Binding an aromatic surface on a putative HNHc nuclease

How does a small protein cover exposed aromatic rings while accommodating the polar and charged groups between them? Burying a ring is generally favorable, but taking water away from an amide or a carboxylate costs energy unless a new partner replaces it. Our target, a putative HNHc nuclease from Lactobacillaceae, poses this problem on a largely helical surface where phenylalanine, tyrosine and tryptophan lie among glutamine and glutamate.

The target sequence: MQRARAEQRGRDLVIHLDRPLNQDHLETVSGGQGEFYVDFEVADPRRARVQQRRLFFALIHDIEAYFVVPSEFLKSMFYTQYEFYTAGKSISLSDTTESSVSDANQLLDLVIDFMFEWRVPFKKGYELLPKEEDYYLYQCCRHRVCTICSKYADIHHIDVVGRTNRNKVDHTKRHV

The starting design, a 66-residue minibinder that meets the target with two helices: QIHLTYTFKNPGSEEDIKEFFKYVLEKLQLIKEEAERTGDDERAKREVKDVQRQALIMHREALAAQ

Co-folded model of the target and the binder:
Amino acid sequence: MQRARAEQRGRDLVIHLDRPLNQDHLETVSGGQGEFYVDFEVADPRRARVQQRRLFFALIHDIEAYFVVPSEFLKSMFYTQYEFYTAGKSISLSDTTESSVSDANQLLDLVIDFMFEWRVPFKKGYELLPKEEDYYLYQCCRHRVCTICSKYADIHHIDVVGRTNRNKVDHTKRHV
Amino acid sequence: QIHLTYTFKNPGSEEDIKEFFKYVLEKLQLIKEEAERTGDDERAKREVKDVQRQALIMHREALAAQ
């Protein structure tokens, strides 16, 4: 996939290619008609932030501690899942990453979804989660996790996130 | 559907853990290669999630047997 500068002109999008398209490929897919289709996406020019990288590896650490699974496997697994969910976009959260803020957010969503699905406790990752009040509540609601049970357990480090316990109020579907 | 068929020699040992997850990564690579060949990204997404689920269940069971 080629990245290029673009300008919107009314309903038209002007793309300034850095290099020509493969003409043999164009002829093959267009049947030589000169018109063709593109799937496109507006790129996020912002490089992934240090805070996103720190959060990712803190969450990986929390998963590693819970399952006793090598962190390199977890990293490779989530990078692979990201590539399939984004139609082949690659990702890395190294110090020299070319990945964007938006790419990193999508990867973090995959990791957080995994943690809720498997009820992995947010320990080191909890301190690095976005501090906005509704972020944690939104994630609990998305995964149908009781916010009262999860909030008290996580804050006091008593239980795994999403675990039910007799010291917590009973909850019903869609409690959040 | 991808089915994991790994047999643990010494469940829960460090060596078995490394070899098991190497086996799982090989399966993920096969899913990637097949998706590149066929263009069927939706199938690949489902297969990755299924391999992930099977691997974690098998690993947890191997640790419990130790």
């Amino acid at each position: 996939m080629q990245r290029a500068r673009a300008e919107q002109r009314g309903r038209d999008l002007v793309i300034h290619l850095d290099r020509p398209l493969n003409q043999d490929h164009l002829e093959t897919v267009s049947g030589g008609q000169g018109e063709f289709y593109v799937d496109f996406e507006v790129a996020d020019p912002r490089r992934a932030r240090v805070q996103q990288r720190r959060l990712f590896f803190a969450l990986i650490h929390d998963i590693e501690a819970y399952f006793v699974v090598p962190s390199e496997f977890l990293k490779s697994m989530f990078y692979t899942q990201y590539e399939f969910y984004t139609a082949g976009k690659s990702i890395s959260l190294s110090d020299t990453t070319e990945s964007s803020v938006s790419d990193a957010n999508q990867l973090l969503d995959l990791v957080i979804d995994f943690m809720f699905e498997w009820r992995v406790p947010f320990k080191k990752g909890y301190e690095l989660l976005p501090k906005e009040e509704d972020y944690y509540l939104y994630q609990c609601c998305r995964h149908r996790v009781c916010t009262i049970c999860s909030k008290y357990a996580d804050i006091h480090h008593i239980d795994v996130v999403g675990r039910t316990n007799r010291n917590k109020v009973d909850h019903t579907k869609r409690h959040v | 559907q991808i089915h994991l068929t790994y047999t643990f020699k010494n469940p829960g040992s460090e060596e078995d853990i490394k070899e098991f997850f190497k086996y799982v990564l090989e399966k993920l690579q096969l899913i990637k290669e097949e998706a590149e060949r066929t263009g069927d990204d939706e199938r690949a997404k489902r297969e990755v999630k299924d391999v992930q689920r099977q691997a974690l269940i098998m690993h947890r069971e191997a640790l419990a047997a130790q």

All structures and binding outcomes here come from computed models of the complex, and none is measured. Each design is built on the current lead and compared with it, beginning with the starting design.

Q: What does I17Y+D41S do, with a substitution in each binder helix?

A: It brings a large predicted loss. In the current lead, binder Ile17 on helix 1 rests against target Pro70, while binder Asp41 on helix 2 only grazes target Ala87. Tyrosine may be too bulky beside the proline, but the variant cannot be placed reliably on the target, and either substitution could be responsible.

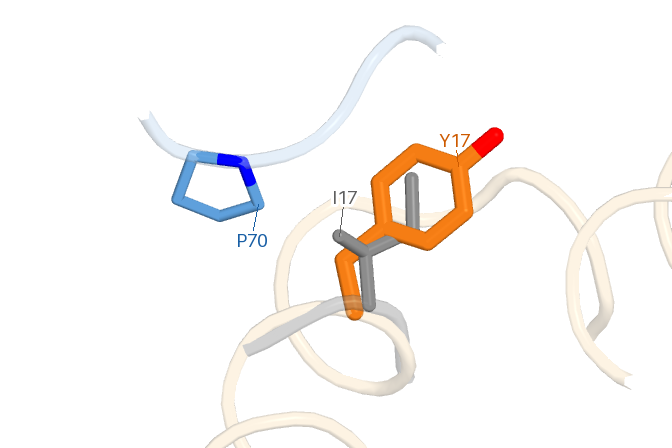
I17Y is laid onto the earlier design's pose near target Pro70, with the old side chain gray, the new one orange and the target blue. Here and below, any dashes link polar atoms that lie close in one sampled model; the text goes by what most predictions agree on, which may be fewer bonds.

Q: How does R53M, on helix 2, compare?

A: It is predicted to bind more weakly. Binder Arg53 lies against target Trp118, and no dependable arrangement emerges with methionine. Arginine's flat, positively charged end suits a tryptophan ring, so a plausible inference is that a neutral, flexible chain cannot fully replace it.

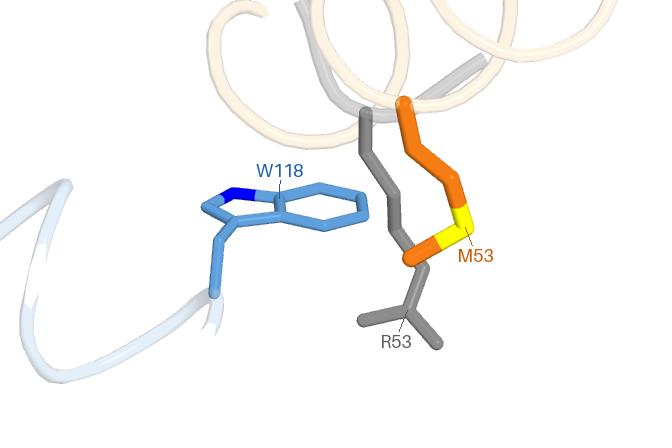
R53M is shown beside target Trp118.

Q: Suppose helix 1 carries F21L+L25A. What follows?

A: Predicted affinity falls sharply. Binder Phe21 normally covers target Val69, Pro70 and Phe73, and binder Leu25 meets target Phe73 and Ser76. Both replacements are smaller, but with the variant's position uncertain, we cannot establish that lost bulk is the cause.

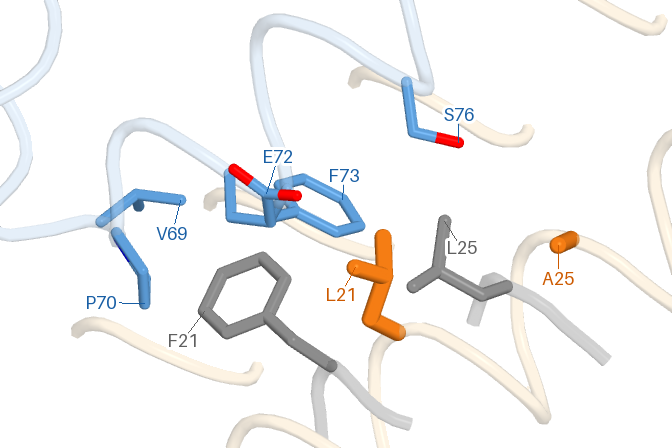
F21L+L25A is shown with target Val69, Pro70, Glu72, Phe73 and Ser76.

Q: And F21E+L25R, at the same positions?

A: This pair is predicted to be roughly neutral, and the current lead stays. Binder Glu21 retains contact with target Phe73, while binder Arg25 just brushes target Ser76. Elsewhere, binder Leu28 gains target Thr80 and binder His59 gains target Pro70. In exchange, binder Ile17 leaves Pro70, binder Leu56 leaves target Trp118, and His59 loses its hydrogen bond to the backbone of target Phe67. These shifts may offset one another, so hydrophobic residues at 21 and 25 are apparently not the only workable choice.

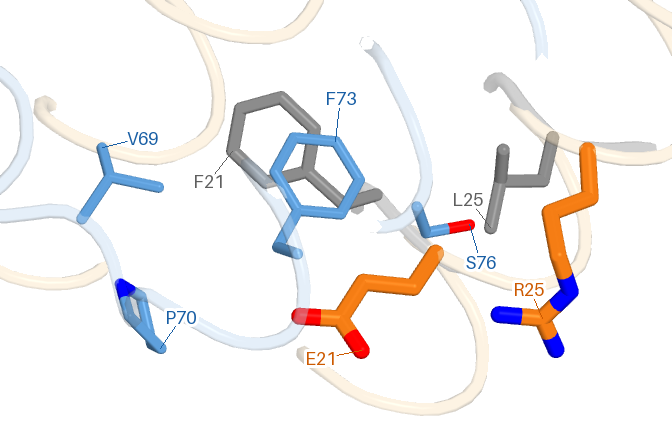
F21E+L25R is shown with target Val69, Pro70, Phe73 and Ser76.

Q: What should we expect from F21I+R53I?

A: The design is predicted to be strongly deleterious. It replaces both the binder ring lying on target Val69, Pro70 and Phe73 and the arginine lying on target Trp118. Isoleucine branches close to the backbone and may fit neither site, although the model is too uncertain to show this or to divide the blame.

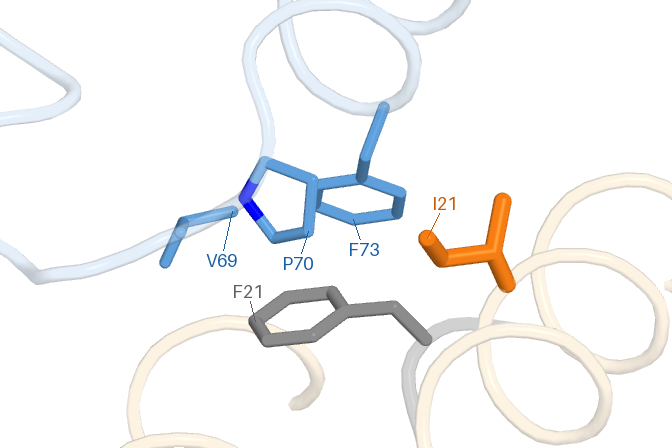
F21I is shown near target Val69, Pro70 and Phe73.

Q: What happens with L28I, which exchanges one isomer for another?

A: The result is a predicted loss. Binder Leu28, on helix 1, makes only glancing contact with target Phe73, and the variant has no trustworthy placement, so contacts do not explain the result. Isoleucine's lower preference for helices is one possibility.

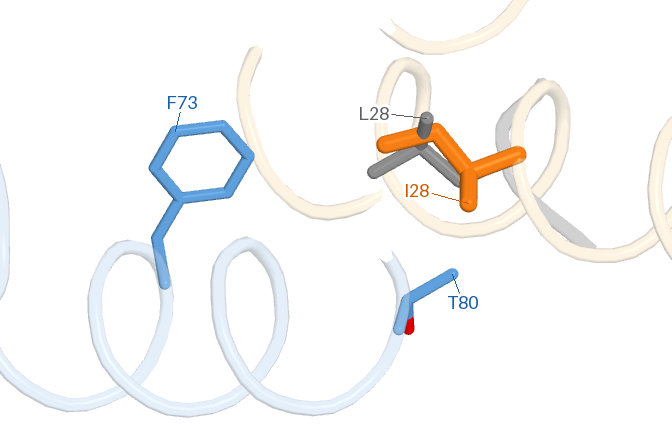
L28I is shown with target Phe73 and Thr80.

Q: How does L25V+K32V fare?

A: It is predicted to bind far more weakly. On helix 1, binder Lys32 forms a salt bridge with target Glu83 and leans on target Phe84. Valine cannot supply that charge, and at binder position 25 it has less reach toward target Phe73 and Ser76. Either could matter, but the altered complex remains unresolved.

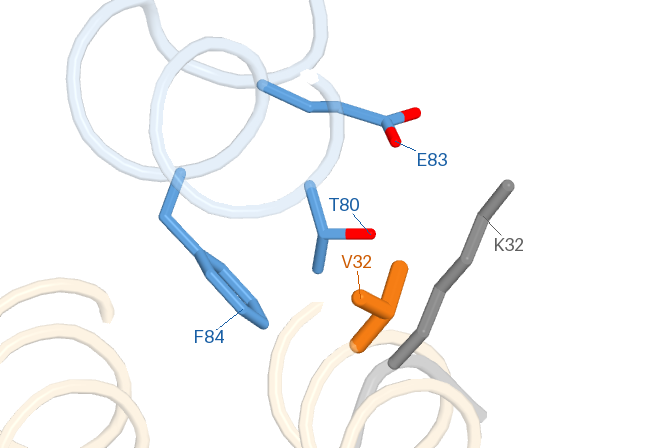
K32V is shown with target Thr80, Glu83 and Phe84.

Q: What about L63R, near the end of helix 2?

A: Predicted affinity falls. Binder Leu63 sits against Val68 in a target loop, a simple pairing of hydrocarbon side chains. Arginine's contacts cannot be assigned with confidence, but its charge probably makes it a poorer neighbor for valine.

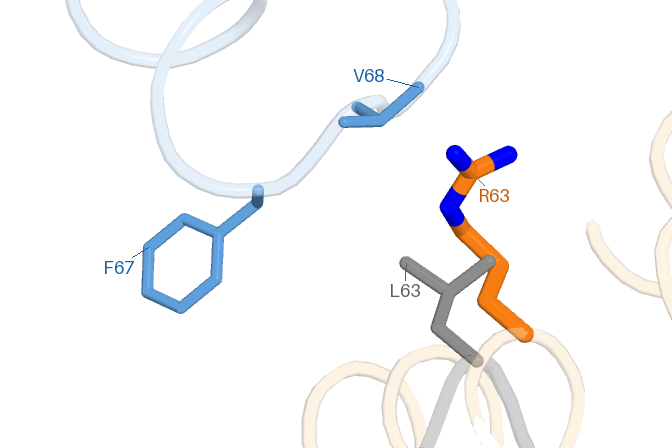
L63R is shown beside target Phe67 and Val68.

Q: Staying on helix 2, what does K45M do?

A: It gives a predicted gain and becomes the current lead. Binder Lys45 lies against target Phe84 and Tyr85, whereas Met45 lies against target Gln81 and Phe84. Binder Asp41 also comes onto Phe84, and binder His59 loses contact with target Val69. Methionine keeps a long, flexible chain without the charge, which likely makes it easier to bury beside an aromatic ring.

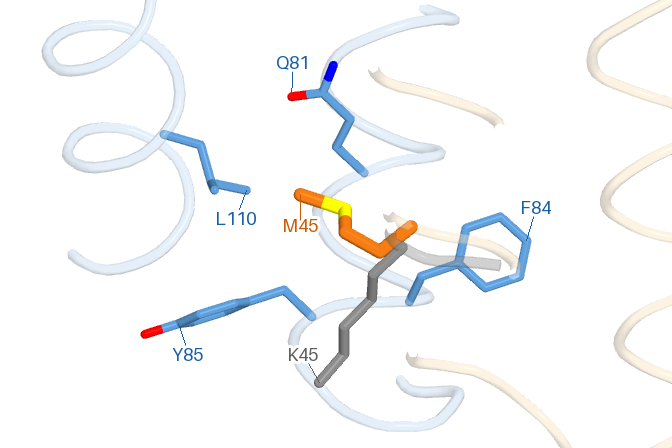
K45M is shown with target Gln81, Phe84, Tyr85 and Leu110.

Q: With K45M carried forward, what comes of A44E+V48L?

A: A large predicted loss follows. In the current lead, binder Ala44 sits against target Phe84, and binder Val48 touches target Gln81 and Phe84. Glutamate may force bulk and charge against the ring, or leucine may have an unsuitable shape. The model offers no reliable geometry, and the pair does not separate these ideas.

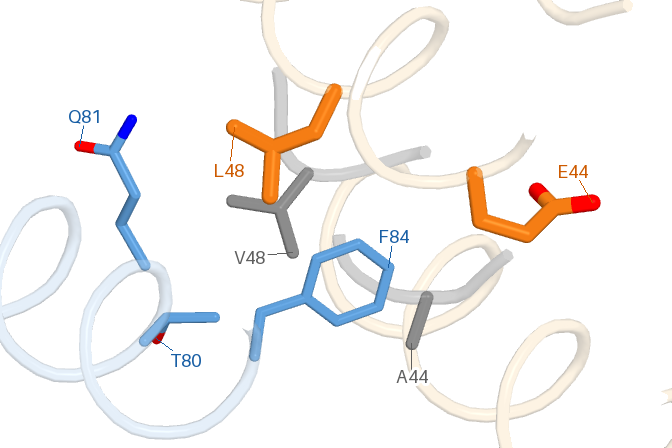
A44E+V48L is shown with target Thr80, Gln81 and Phe84.

Q: L25V+K49R keeps each residue's chemical class. How does it compare?

A: It is predicted to be strongly deleterious, with no clear binding arrangement. Binder Leu25 contacts target Phe73, and binder Lys49 on helix 2 forms a salt bridge with target Glu117. Arginine could in principle preserve that pairing. Suspicion falls on L25V, which also appears in an earlier large loss, but neither design isolates it.

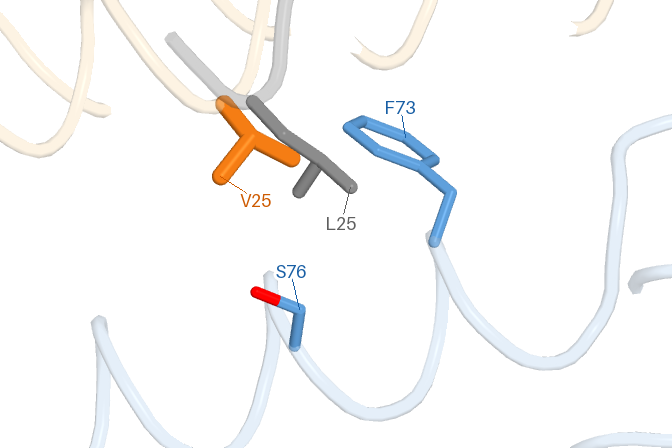
L25V is shown near target Phe73 and Ser76.

Q: What is the effect of D41V alone?

A: Predicted affinity drops steeply. Binder Asp41 touches target Phe84 in the current lead, and where valine would sit is uncertain. Hydrophobic character alone is evidently insufficient here. Perhaps a short, branched side chain fits poorly at this early point in helix 2.

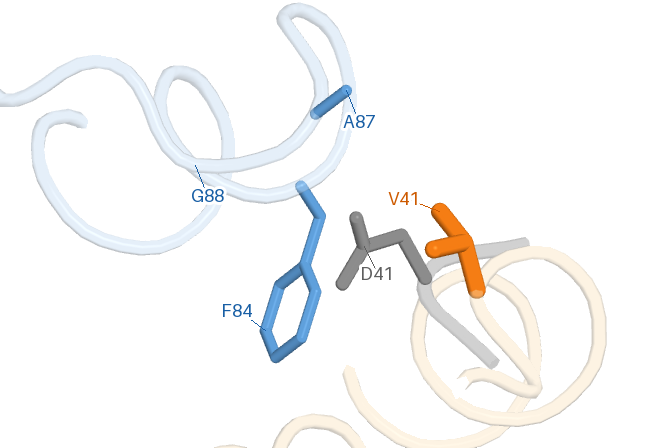
D41V is shown with target Phe84, Ala87 and Gly88.

Q: What if A35S+V48S puts a hydroxyl on each helix?

A: The design is predicted to bind more weakly. Binder Ala35 rests on target Phe84, which Ser35 scarcely reaches. Binder Ser48 keeps Phe84 and now hydrogen-bonds to target Gln81. Meanwhile, binder Asp41 moves from Phe84 to target Ala87, binder Met45 loses Gln81, and binder Gln52 loses target Phe114. The new hydrogen bond seems not to repay the thinner packing, perhaps because water already satisfies those polar groups before binding.

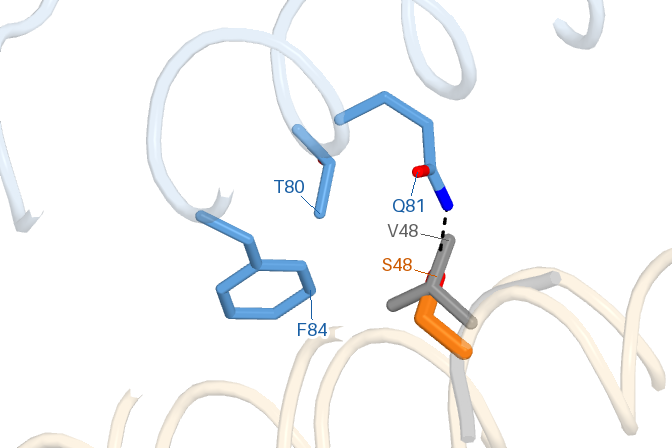
V48S is shown with target Thr80, Gln81 and Phe84.

Q: What does F21L do by itself?

A: It produces a large predicted loss, and the binder's placement becomes doubtful. Leucine apparently cannot reproduce the fit of binder Phe21 against target Val69, Pro70 and Phe73. Yet glutamate is tolerated here alongside L25R, so we cannot infer that a ring is indispensable. The contacts leave that difference unexplained.

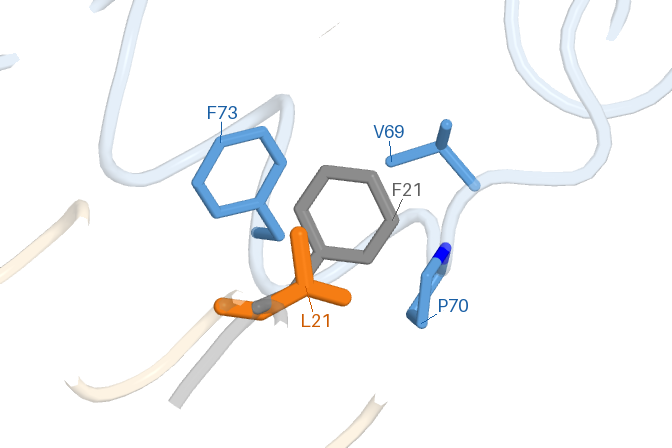
F21L is shown with target Val69, Pro70 and Phe73.

Q: Returning to position 48, how does V48F fare?

A: Predicted affinity rises sharply, making this the current lead. Where binder Val48 touches target Gln81 and Phe84, Phe48 spreads across target Met77, Thr80 and Gln81. Binder Lys32 adds packing against target Glu83, although binder Asp41 loses Phe84 and binder Met45 loses Gln81. The broad, flat ring probably fills space along the target helix that valine leaves open.

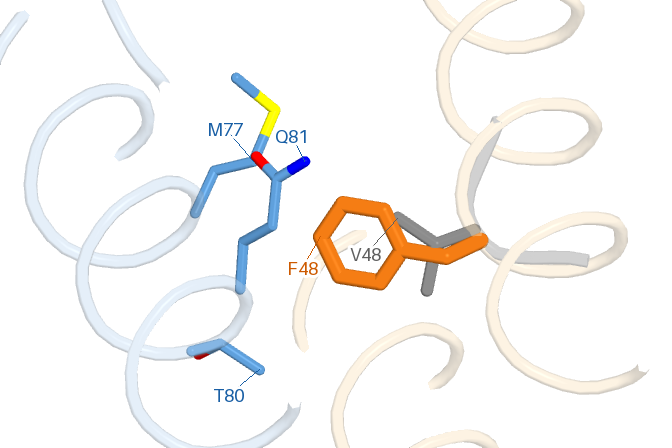
V48F is shown with target Met77, Thr80 and Gln81, with the old binder laid onto the new pose.

Q: With Phe48 retained in the binder, what does D41Y+M45Y do?

A: The pair is predicted to be beneficial and is kept. Binder Asp41 has no consistent partner in the preceding lead, but Tyr41 reaches target Phe84, Ala87 and Gly88. Binder Met45 by now rests on target Tyr85, whereas Tyr45 contacts target Gln81, Phe84 and Tyr85 and hydrogen-bonds to Gln81. A ring with a polar tip plausibly suits this mixed surface, though neither substitution can take the credit alone.

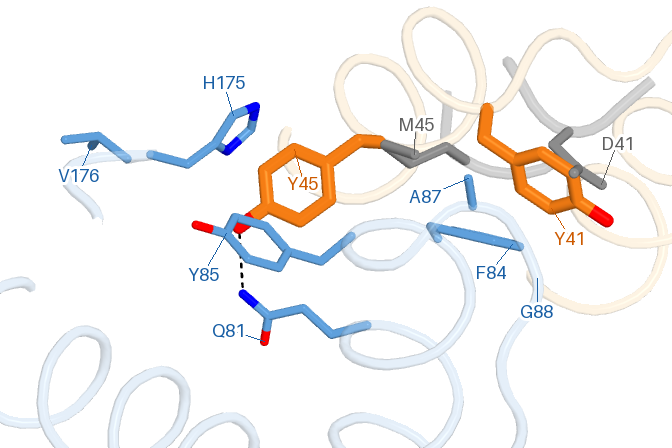
D41Y+M45Y is shown with target Gln81, Phe84, Tyr85, Ala87 and Gly88.

That design is the best overall. It differs from the start by D41Y+K45Y+V48F and is predicted to bind far more tightly, with a confidently modelled interface.

Its sequence: QIHLTYTFKNPGSEEDIKEFFKYVLEKLQLIKEEAERTGDYERAYREFKDVQRQALIMHREALAAQ

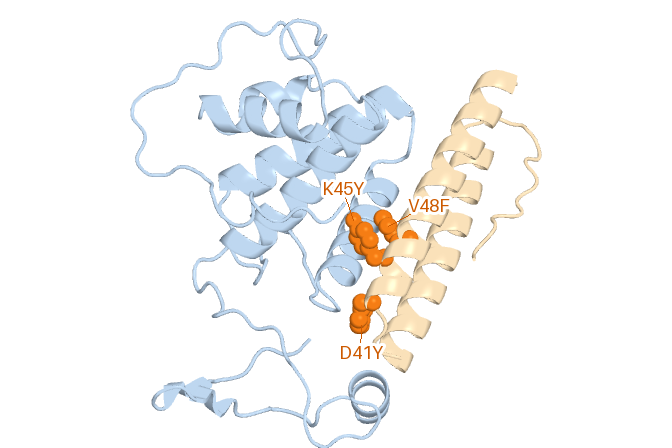
The whole final complex is shown with the target pale blue, the binder pale orange and the side chains that differ from the start as orange spheres.

What, then, does this target want? The predictions favor broad, uncharged side chains on binder helix 2 around target Gln81 and Phe84. The clearest case is binder Phe48, which in the final model covers both along with target Met77. Tyrosines at binder positions 41 and 45 are favored as a pair, with a small alanine retained at 44.

Around that patch, the models favor keeping binder Lys32 and Lys49 opposite target Glu83 and Glu117, and binder Arg53 against target Trp118. Binder Ile17, Phe21, Val24 and Leu25 supply nonpolar cover around target Pro70 and Phe73, and binder Leu63 covers target Val68. Binder Leu56 sits among target Phe67, Phe114 and Trp118, and binder His59 hydrogen-bonds to the target loop's backbone, though neither position is varied.

The predictions argue against leucine at binder position 21, isoleucine at 28, valine at 41, methionine at 53 and arginine at 63. With less certainty, because the substitutions come in pairs, they also disfavor valine at 25, glutamate at 44 and serines around target Phe84. Overall, they favor side chains whose shape and reach match the surface, with hydrogen bonds added where packing is preserved.